The target is the transcriptional regulator WhiB.

Target sequence: MLDSWRARAACQNVDPDLFFPVGTGAPALIQADEAKEICRGCPVREECLRWAMDDSRQVTGVWGGLREDERRALKRRDRRRADRAN

Starting antibody Fv, with VH and VL each numbered sequentially: VH: QVQLVQSGAEVKKPGASVKVSCKGSGYTFIDSYMHWVRQAPGQRLEWIGEIFPSDRATYYNQKFKGRVTLTVDISASTAYMELSSLRSEDTAVYYCARLNTGIEFSYFFDVWGQGTLVTVSS VL: DVVMTQSPLSLPVTPGEPASISCRSSQSVTKSGGNSYLNWYLQKPGQSPQLLIYGASNRASGVPDRFSGSGSGTDFTLKISRVEAEDVGVYYCMQTLQHPYTFGQGTKVEIK

Here is the predicted structure of the unmutated complex.
């Protein structure tokens, strides 16, 4: 399959820098919220998040409606569940 | 059962420094911003600054820049606020507060410490 | 800095009567998606502030439904439908849209 989900992403028409807040702290949280608003209307949000959650990647910024720290927390939760299943 | 427990009251002379501690429990300390707010007698609440424990990034209200330092000891789940070159107008109750960022598009202090009275007098 | 202005600053009420507190910001604290970075706190005598309302209109956990928040942009209101003795204290609005975070002057609610 061609990488067609990227072509349908709502963020294609928005300044890409919005999705990569510089630093941490409250100003970065507000910028991330603006990026998340774009992601909320995105028809491929789930595909975008799945792409960013792949362990072979270490992406920064807002992907699929989640901040980098939110994705790290989600990965930690998923690993704990997998470990307990064994 | 999230709690923020602060160190006890302090009495200081002008020109001295004070360091107030705030121990967090019942949550993952490195995942939440810690903020500091003060309230002088008869005055409104005043934001001092924030620290993110995971990377120790800090932001200060410009009113206090140069006199305030925020730090953390992650292993002790404790945040510290140090205020230097104390003046009588620094007499206030100092609070730590946790910023909740878990609800999208809304940021608020959901847990406050009990407050620490700092009195600056000759 | 975003200046937060409350009115009234003092609000004596008879138990069982409604109360209304206004908060105005010097610039909008509502973003284009309609989300308001505006919170209300109550500081009871001798206590730390406690959260009442976040996002202009959402009650925090455990807050009675007699408390309601409304507004957008630069104008916000906290209402207490029937004031009870336990509601006495100083009410603050706060914005978290930008640094420095700023509070209103406070509105002291007293039972008369």
């Amino acid at each position: 399959m061609l990488d067609s989900w990227r072509a349908r992403a709502a963020c294609q028409n928005v300044d890409p820098d919005l999705f990569f807040p510089v630093g941490t702290g409250a100003p970065a949280l507000i910028q991330a919220d603006e990026a998340k608003e774009i992601c909320r209307g995105c028809p491929v949000r789930e595909e975008c998040l799945r792409w960013a959650m792949d362990d072979s990647r270490q992406v920064t910024g807002v992907w699929g409606g989640l901040r980098e720290d939110e994705r790290r927390a989600l990965k930690r939760r998923d690993r704990r569940r997998a470990d307990r299943a064994n | 059962q999230v709690q923020l427990v602060q160190s006890g009251a302090e009495v200081k002379k002008p020109g001295a420094s004070v360091k107030v501690s705030c121990k967090g429990s019942g949550y993952t300390f490195i995942d939440s911003y810690m903020h500091w707010v003060r309230q002088a007698p008869g005055q409104r609440l005043e934001w001092i600054g924030e620290i993110f424990p995971s990377d120790r990034a800090t932001y200060y209200n410009q009113k206090f820049k140069g006199r305030v330092t925020l730090t953390v000891d992650i292993s002790a789940s404790t945040a510290y606020m140090e205020l230097s070159s104390l003046r009588s107008e620094d007499t206030a109750v100092y609070y730590c507060a946790r910023l909740n960022t878990g609800i999208e598009f809304s940021y608020f202090f959901d847990v406050w410490g009990q407050g620490t009275l700092v009195t600056v007098s000759s | 800095d975003v200046v937060m202005t409350q009115s009234p600053l003092s609000l004596p009420v008879t138990p069982g009567e409604p109360a209304s507190i206004s908060c105005r910001s010097s610039q909008s604290v509502t973003k284009s998606g309609g989300n308001s970075y505006l919170n209300w706190y109550l500081q009871k005598p001798g206590q730390s502030p406690q959260l009442l309302i976040y996002g202009a209109s959402n009650r925090a956990s455990g807050v009675p439904d007699r408390f309601s928040g409304s507004g957008s942009g630069t104008d916000f209101t906290l209402k207490i439908s029937r004031v009870e003795a336990e509601d006495v204290g100083v009410y603050y609005c706060m914005q978290t849209l930008q640094h420095p975070y700023t509070f209103g002057q406070g509105t002291k609610v007293e039972i008369k």

All structures and binding outcomes here are computed predictions, and none has been tested by experiment.

## Trial 1: VH position 107

Histidine in place of VH Tyr107 is evaluated, and the result is predicted to bind far more tightly than the starting design. Like tyrosine, this CDR-H3 histidine packs against target Leu29 and Ile30 and hydrogen-bonds to target Asp33, but it lacks the bond to the Leu29 backbone. Elsewhere, VH Ala57 replaces VH Phe52 against target Thr24, VL His99 gains a hydrogen bond to the target Ala26 backbone, and VL Asn35 loses its bond to target Glu37. These mixed shifts do not explain so large a gain. The variant becomes the running best.

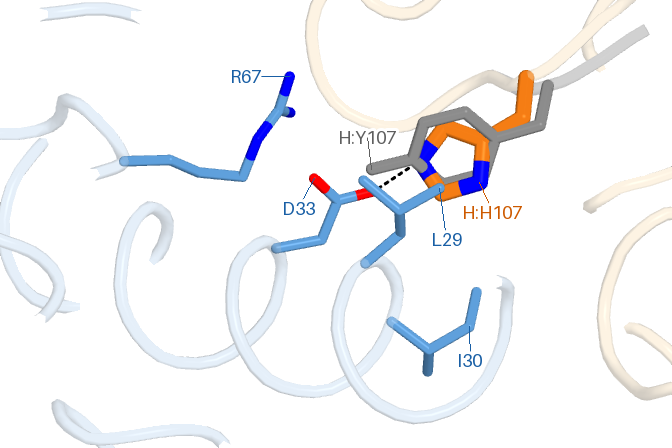
Histidine (new side chain, orange) in place of VH Tyr107 (old side chain, gray), with target Leu29, Ile30, Asp33 and Arg67 in blue. The close-ups each come from a single predicted structure, whose polar contacts are dashed; the description keeps to bonds found in a majority of the models.

## Trial 2: VL position 99

Serine in place of VL His99 leaves the predicted hold on the target about as it was. In CDR-L3, histidine lies against target Gly25 and Ala26 and bonds to the Ala26 backbone, whereas serine only grazes Ala26 and Pro27. Hydrogen bonds appear from VH Tyr33 to target Thr24 and from VL Asn35 to target Glu37, and may compensate. Histidine is retained.

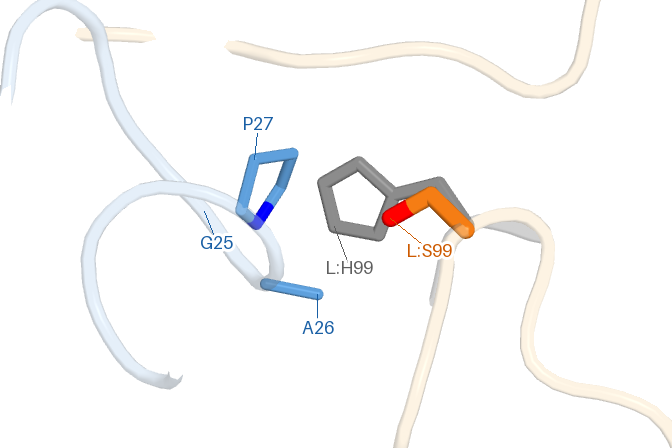
Serine in place of VL His99, with target Gly25, Ala26 and Pro27.

## Trial 3: VL position 37

With asparagine installed in place of VL Tyr37, the antibody is predicted to be a far inferior binder. The CDR-L1 tyrosine packs against target Ile30 and hydrogen-bonds to target Asp33. The variant cannot be placed reliably on the target, so its contacts are unknown, but asparagine is probably too short to fill both roles. The change is dropped.

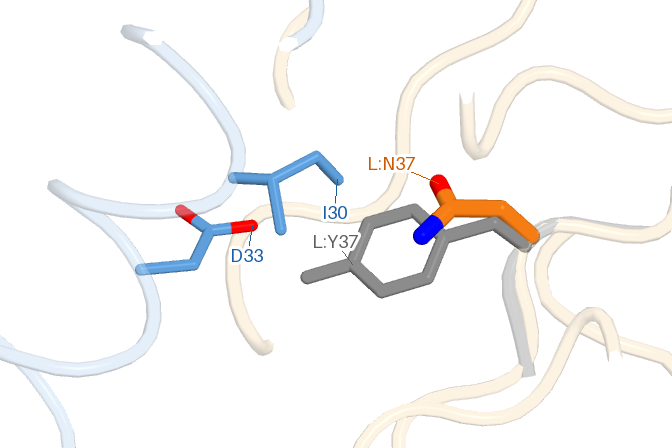
Asparagine in place of VL Tyr37, overlaid on the earlier design's pose, with target Ile30 and Asp33.

## Trial 4: VH position 54

With aspartate in place of VH Ser54, the modelled interaction is favoured over that of the running best. The CDR-H2 serine scarcely reaches target Arg72, while aspartate forms salt bridges with target Arg72 and Arg76. VH Asp31 also gains packing against target Ala73. A negative charge facing this basic stretch of helix plausibly accounts for the gain, and the change is carried forward.

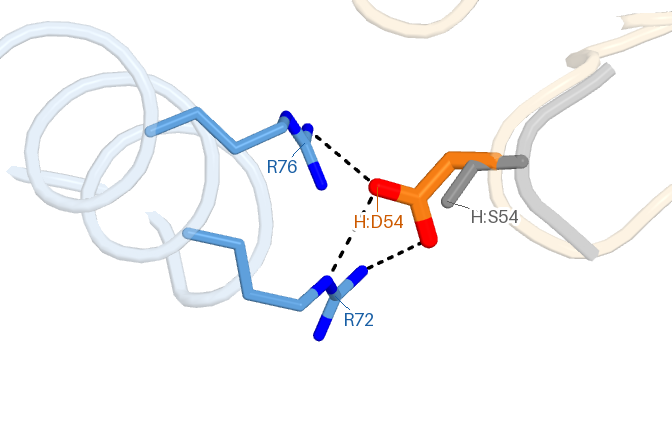
Aspartate in place of VH Ser54, with target Arg72 and Arg76.

## Trial 5: VL position 96

Valine in place of VL Thr96 rates as roughly neutral for predicted binding. Both side chains make only marginal contact with target Ile30 from CDR-L3, so exchanging a hydroxyl for a methyl group probably matters little. VH Thr101 loses its packing against target Leu29 without evident cost. Threonine stays.

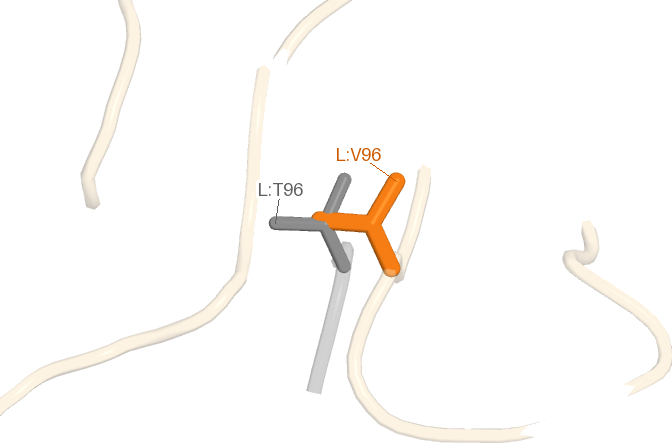
Valine in place of VL Thr96, with no target residue close enough to be drawn.

## Trial 6: VH position 107

Carrying methionine in place of VH His107, the antibody is expected to attach about as firmly as the running best. Methionine keeps the packing against target Leu29 and Ile30 and adds Ala26, but gives up the hydrogen bond to target Asp33. VH Tyr33 and Glu50 gain bonds to target Thr24 and the Gly25 backbone, respectively. Against this, VH Thr101 loses its contacts with target Leu29 and Arg67, and VH Glu104 sits near the like-charged target Asp33. Gains and losses appear to cancel, and histidine is kept.

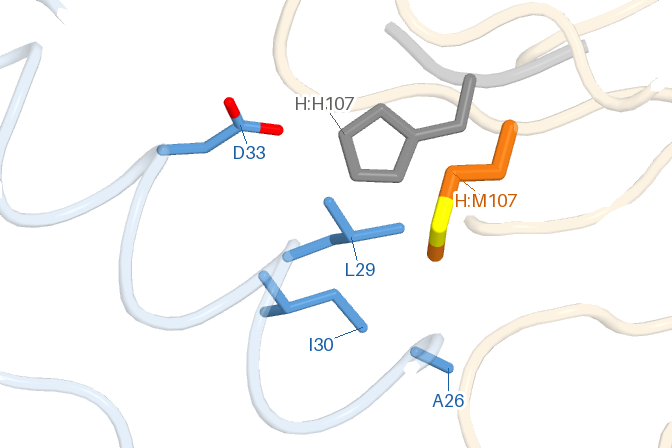
Methionine in place of VH His107, with target Ala26, Leu29, Ile30 and Asp33.

## Trial 7: VH position 54

Asparagine in place of VH Asp54 is evaluated, and the result is predicted to bind more loosely than the running best. The salt bridges to target Arg72 and Arg76 disappear, and no persistent contact replaces them. Asparagine is close to aspartate in size but, like the earlier serine, is neutral, which points to charge as the useful property. Aspartate remains.

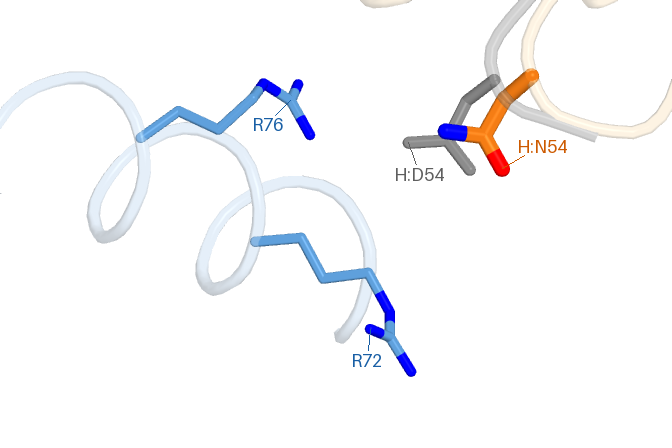
Asparagine in place of VH Asp54, with target Arg72 and Arg76.

## Trial 8: VH position 59

Threonine in place of VH Tyr59 leaves the predicted hold on the target tighter. The CDR-H2 tyrosine rests against target Gly25, whereas threonine only brushes target Thr24. Meanwhile, VH Tyr33 gains a hydrogen bond to target Thr24, and VH Glu50 gains one to the target Gly25 backbone. The benefit may therefore be indirect, with the smaller side chain letting this target loop settle against polar partners. The change joins the running best.

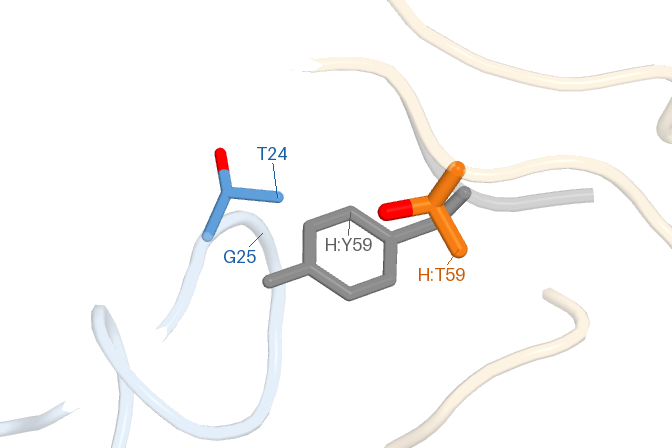
Threonine in place of VH Tyr59, with target Thr24 and Gly25.

## Trial 9: VL position 35

With leucine installed in place of VL Asn35, the antibody is predicted to be an inferior binder. The CDR-L1 asparagine hydrogen-bonds to target Glu37, while leucine makes only glancing contact with target Asp33. A nonpolar side chain cannot donate that bond and probably suits this acidic helix face poorly. Asparagine is retained.

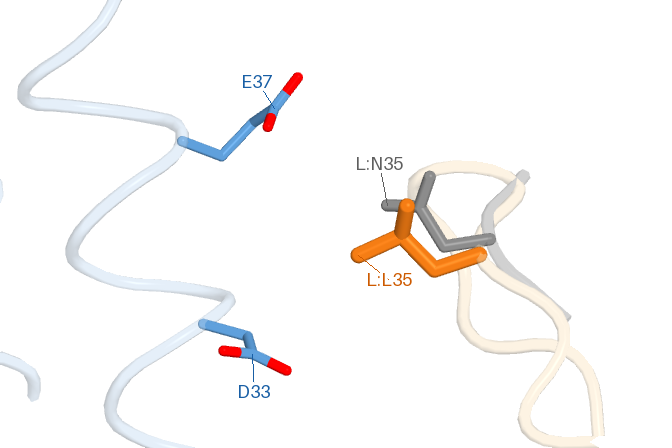
Leucine in place of VL Asn35, with target Asp33 and Glu37.

## Trial 10: VH position 107

With tyrosine in place of VH His107, the modelled interaction is essentially unaffected. Tyrosine keeps the contacts with target Leu29, Ile30 and Asp33 and adds packing against Ala26. VH Asp31 gains a salt bridge to target Arg77 but loses touch with Ala73, and contacts around target Thr24 are reshuffled. The large advantage of histidine in trial 1 does not recur, perhaps because VH positions 54 and 59 now differ, though the contacts do not settle this. Histidine stays.

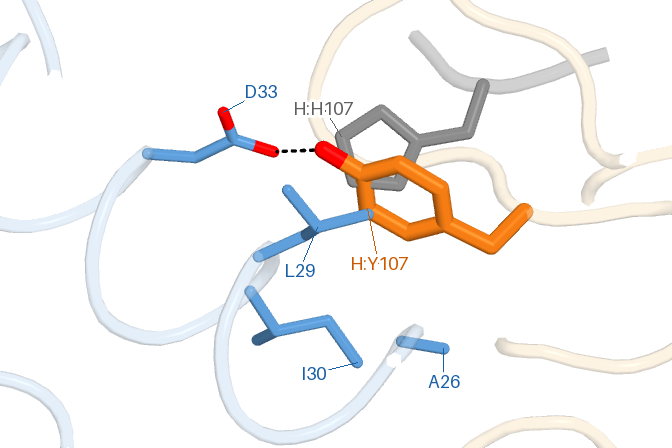
Tyrosine in place of VH His107, with target Ala26, Leu29, Ile30 and Asp33.

## Trial 11: VL position 37

Alanine in place of VL Tyr37 rates as a large loss for predicted binding. No dependable model of the complex emerges. A methyl group is unlikely to replace the ring against target Ile30 and cannot hydrogen-bond to target Asp33. Together with the asparagine result, this suggests a need for the reach of tyrosine, although neither trial separates ring from hydroxyl. The change is dropped.

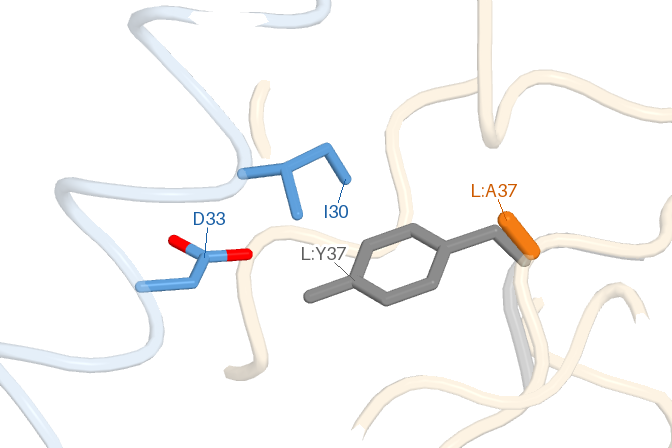
Alanine in place of VL Tyr37, overlaid on the earlier design's pose, with target Ile30 and Asp33.

## Trial 12: VH position 31

Carrying isoleucine in place of VH Asp31, the antibody is expected to attach far less firmly. The CDR-H1 aspartate packs against target Ala73 and forms a salt bridge with target Arg76. The variant's binding mode is uncertain, but putting a branched hydrocarbon where a carboxylate paired with arginine is a likely cause. Aspartate is kept.

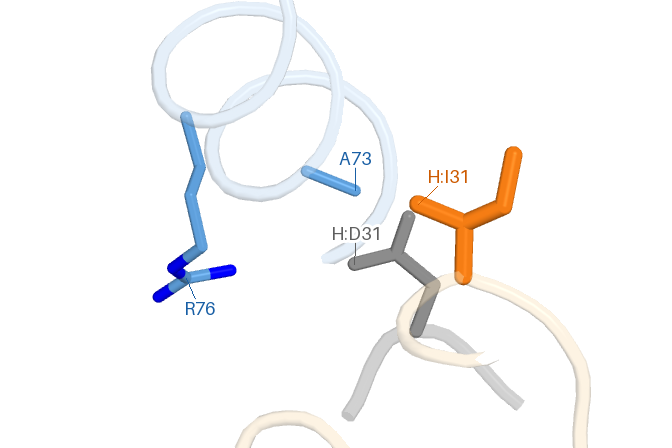
Isoleucine in place of VH Asp31, with target Ala73 and Arg76.

## Trial 13: VH position 106

Threonine in place of VH Ser106 is evaluated, and the result is predicted to bind about as tightly as the running best. Either residue in this CDR-H3 position only skims target Asp33, so the extra methyl group seems neither to help nor to obstruct. Serine remains.

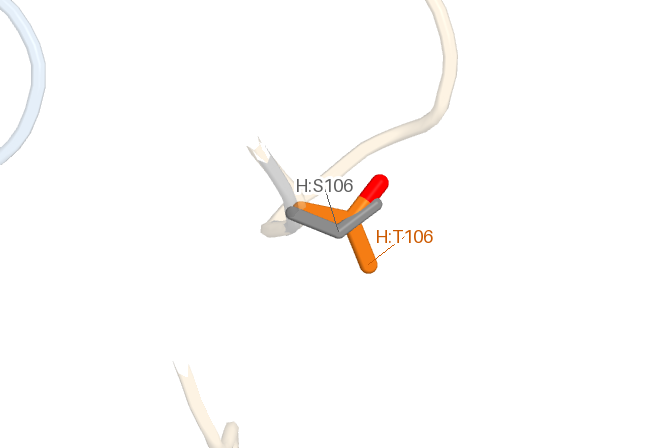
Threonine in place of VH Ser106, with no target residue close enough to be drawn.

## Trial 14: VL position 99

Valine in place of VL His99 leaves the predicted hold on the target looser. Packing against target Gly25 and Ala26 and the bond to the Ala26 backbone give way to faint contact with Ala26. VH Tyr33 and Glu50 also lose their hydrogen bonds to the target Gly25 backbone. Serine shed similar direct contacts without penalty in an earlier background, so the cost may come from branched, nonpolar valine disturbing these neighbouring bonds. Histidine is retained.

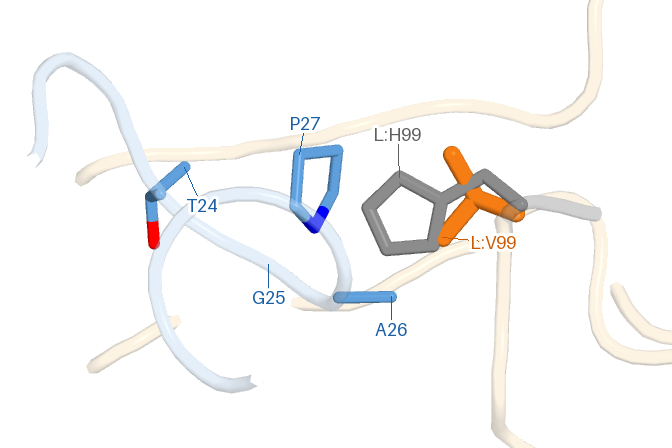
Valine in place of VL His99, with target Thr24, Gly25, Ala26 and Pro27.

## Trial 15: VH position 31

With methionine installed in place of VH Asp31, the antibody is predicted to be a far inferior binder. Aspartate engages target Ala73 and Arg76, whereas the variant yields no trustworthy bound arrangement. Flexible methionine fares much as isoleucine does, which implicates the lost charge more than side-chain shape. The change is dropped.

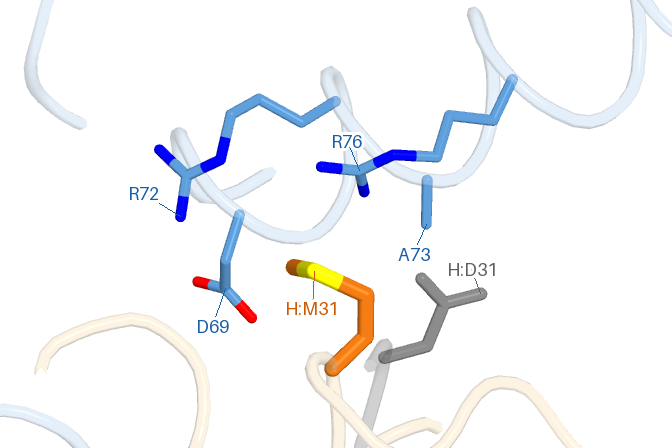
Methionine in place of VH Asp31, with target Asp69, Arg72, Ala73 and Arg76.

## Overall best design

The best design carries histidine in place of VH Tyr107, aspartate in place of VH Ser54 and threonine in place of VH Tyr59. It is predicted to bind far better than the starting design, and its interface is modelled with confidence.

Final sequence: VH: QVQLVQSGAEVKKPGASVKVSCKGSGYTFIDSYMHWVRQAPGQRLEWIGEIFPDDRATTYNQKFKGRVTLTVDISASTAYMELSSLRSEDTAVYYCARLNTGIEFSHFFDVWGQGTLVTVSS VL: DVVMTQSPLSLPVTPGEPASISCRSSQSVTKSGGNSYLNWYLQKPGQSPQLLIYGASNRASGVPDRFSGSGSGTDFTLKISRVEAEDVGVYYCMQTLQHPYTFGQGTKVEIK

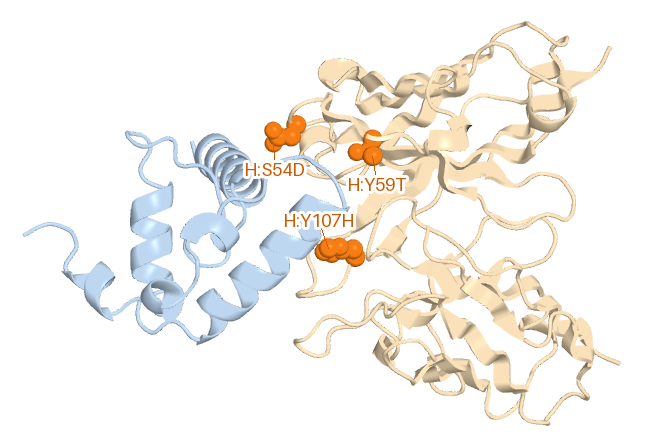
The whole final complex, with the target in pale blue, the antibody in pale orange and the side chains that differ from the start as orange spheres.

## What the predictions favour

Opposite the basic target helix bearing Arg72 and Arg76, the predictions favour aspartate at VH positions 31 and 54. Around target Leu29, Ile30 and Asp33, they favour tyrosine at VL 37, which combines packing with a hydrogen bond, and a side chain at VH 107 that covers the nonpolar residues. Histidine serves there, with methionine and tyrosine comparable in the later backgrounds. Nearby, VL Asn35 supplies a polar partner for target Glu37. VH Phe105 packs along the same helix, and VH Glu104 and VL Lys31 pair with target Arg40 and Glu34, respectively, although no trial tests these three.

At target Thr24 to Ala26, the predictions favour the smaller threonine over tyrosine at VH 59, with hydrogen bonds from VH Tyr33 and Glu50. Histidine suits VL 99, where serine is also tolerated in an earlier background. Conservative changes at VL 96 and VH 106 offer little. The changes to avoid for predicted binding are, above all, shorter side chains at VL 37 and hydrophobic ones at VH 31, followed by neutral residues at VH 54, leucine at VL 35 and valine at VL 99.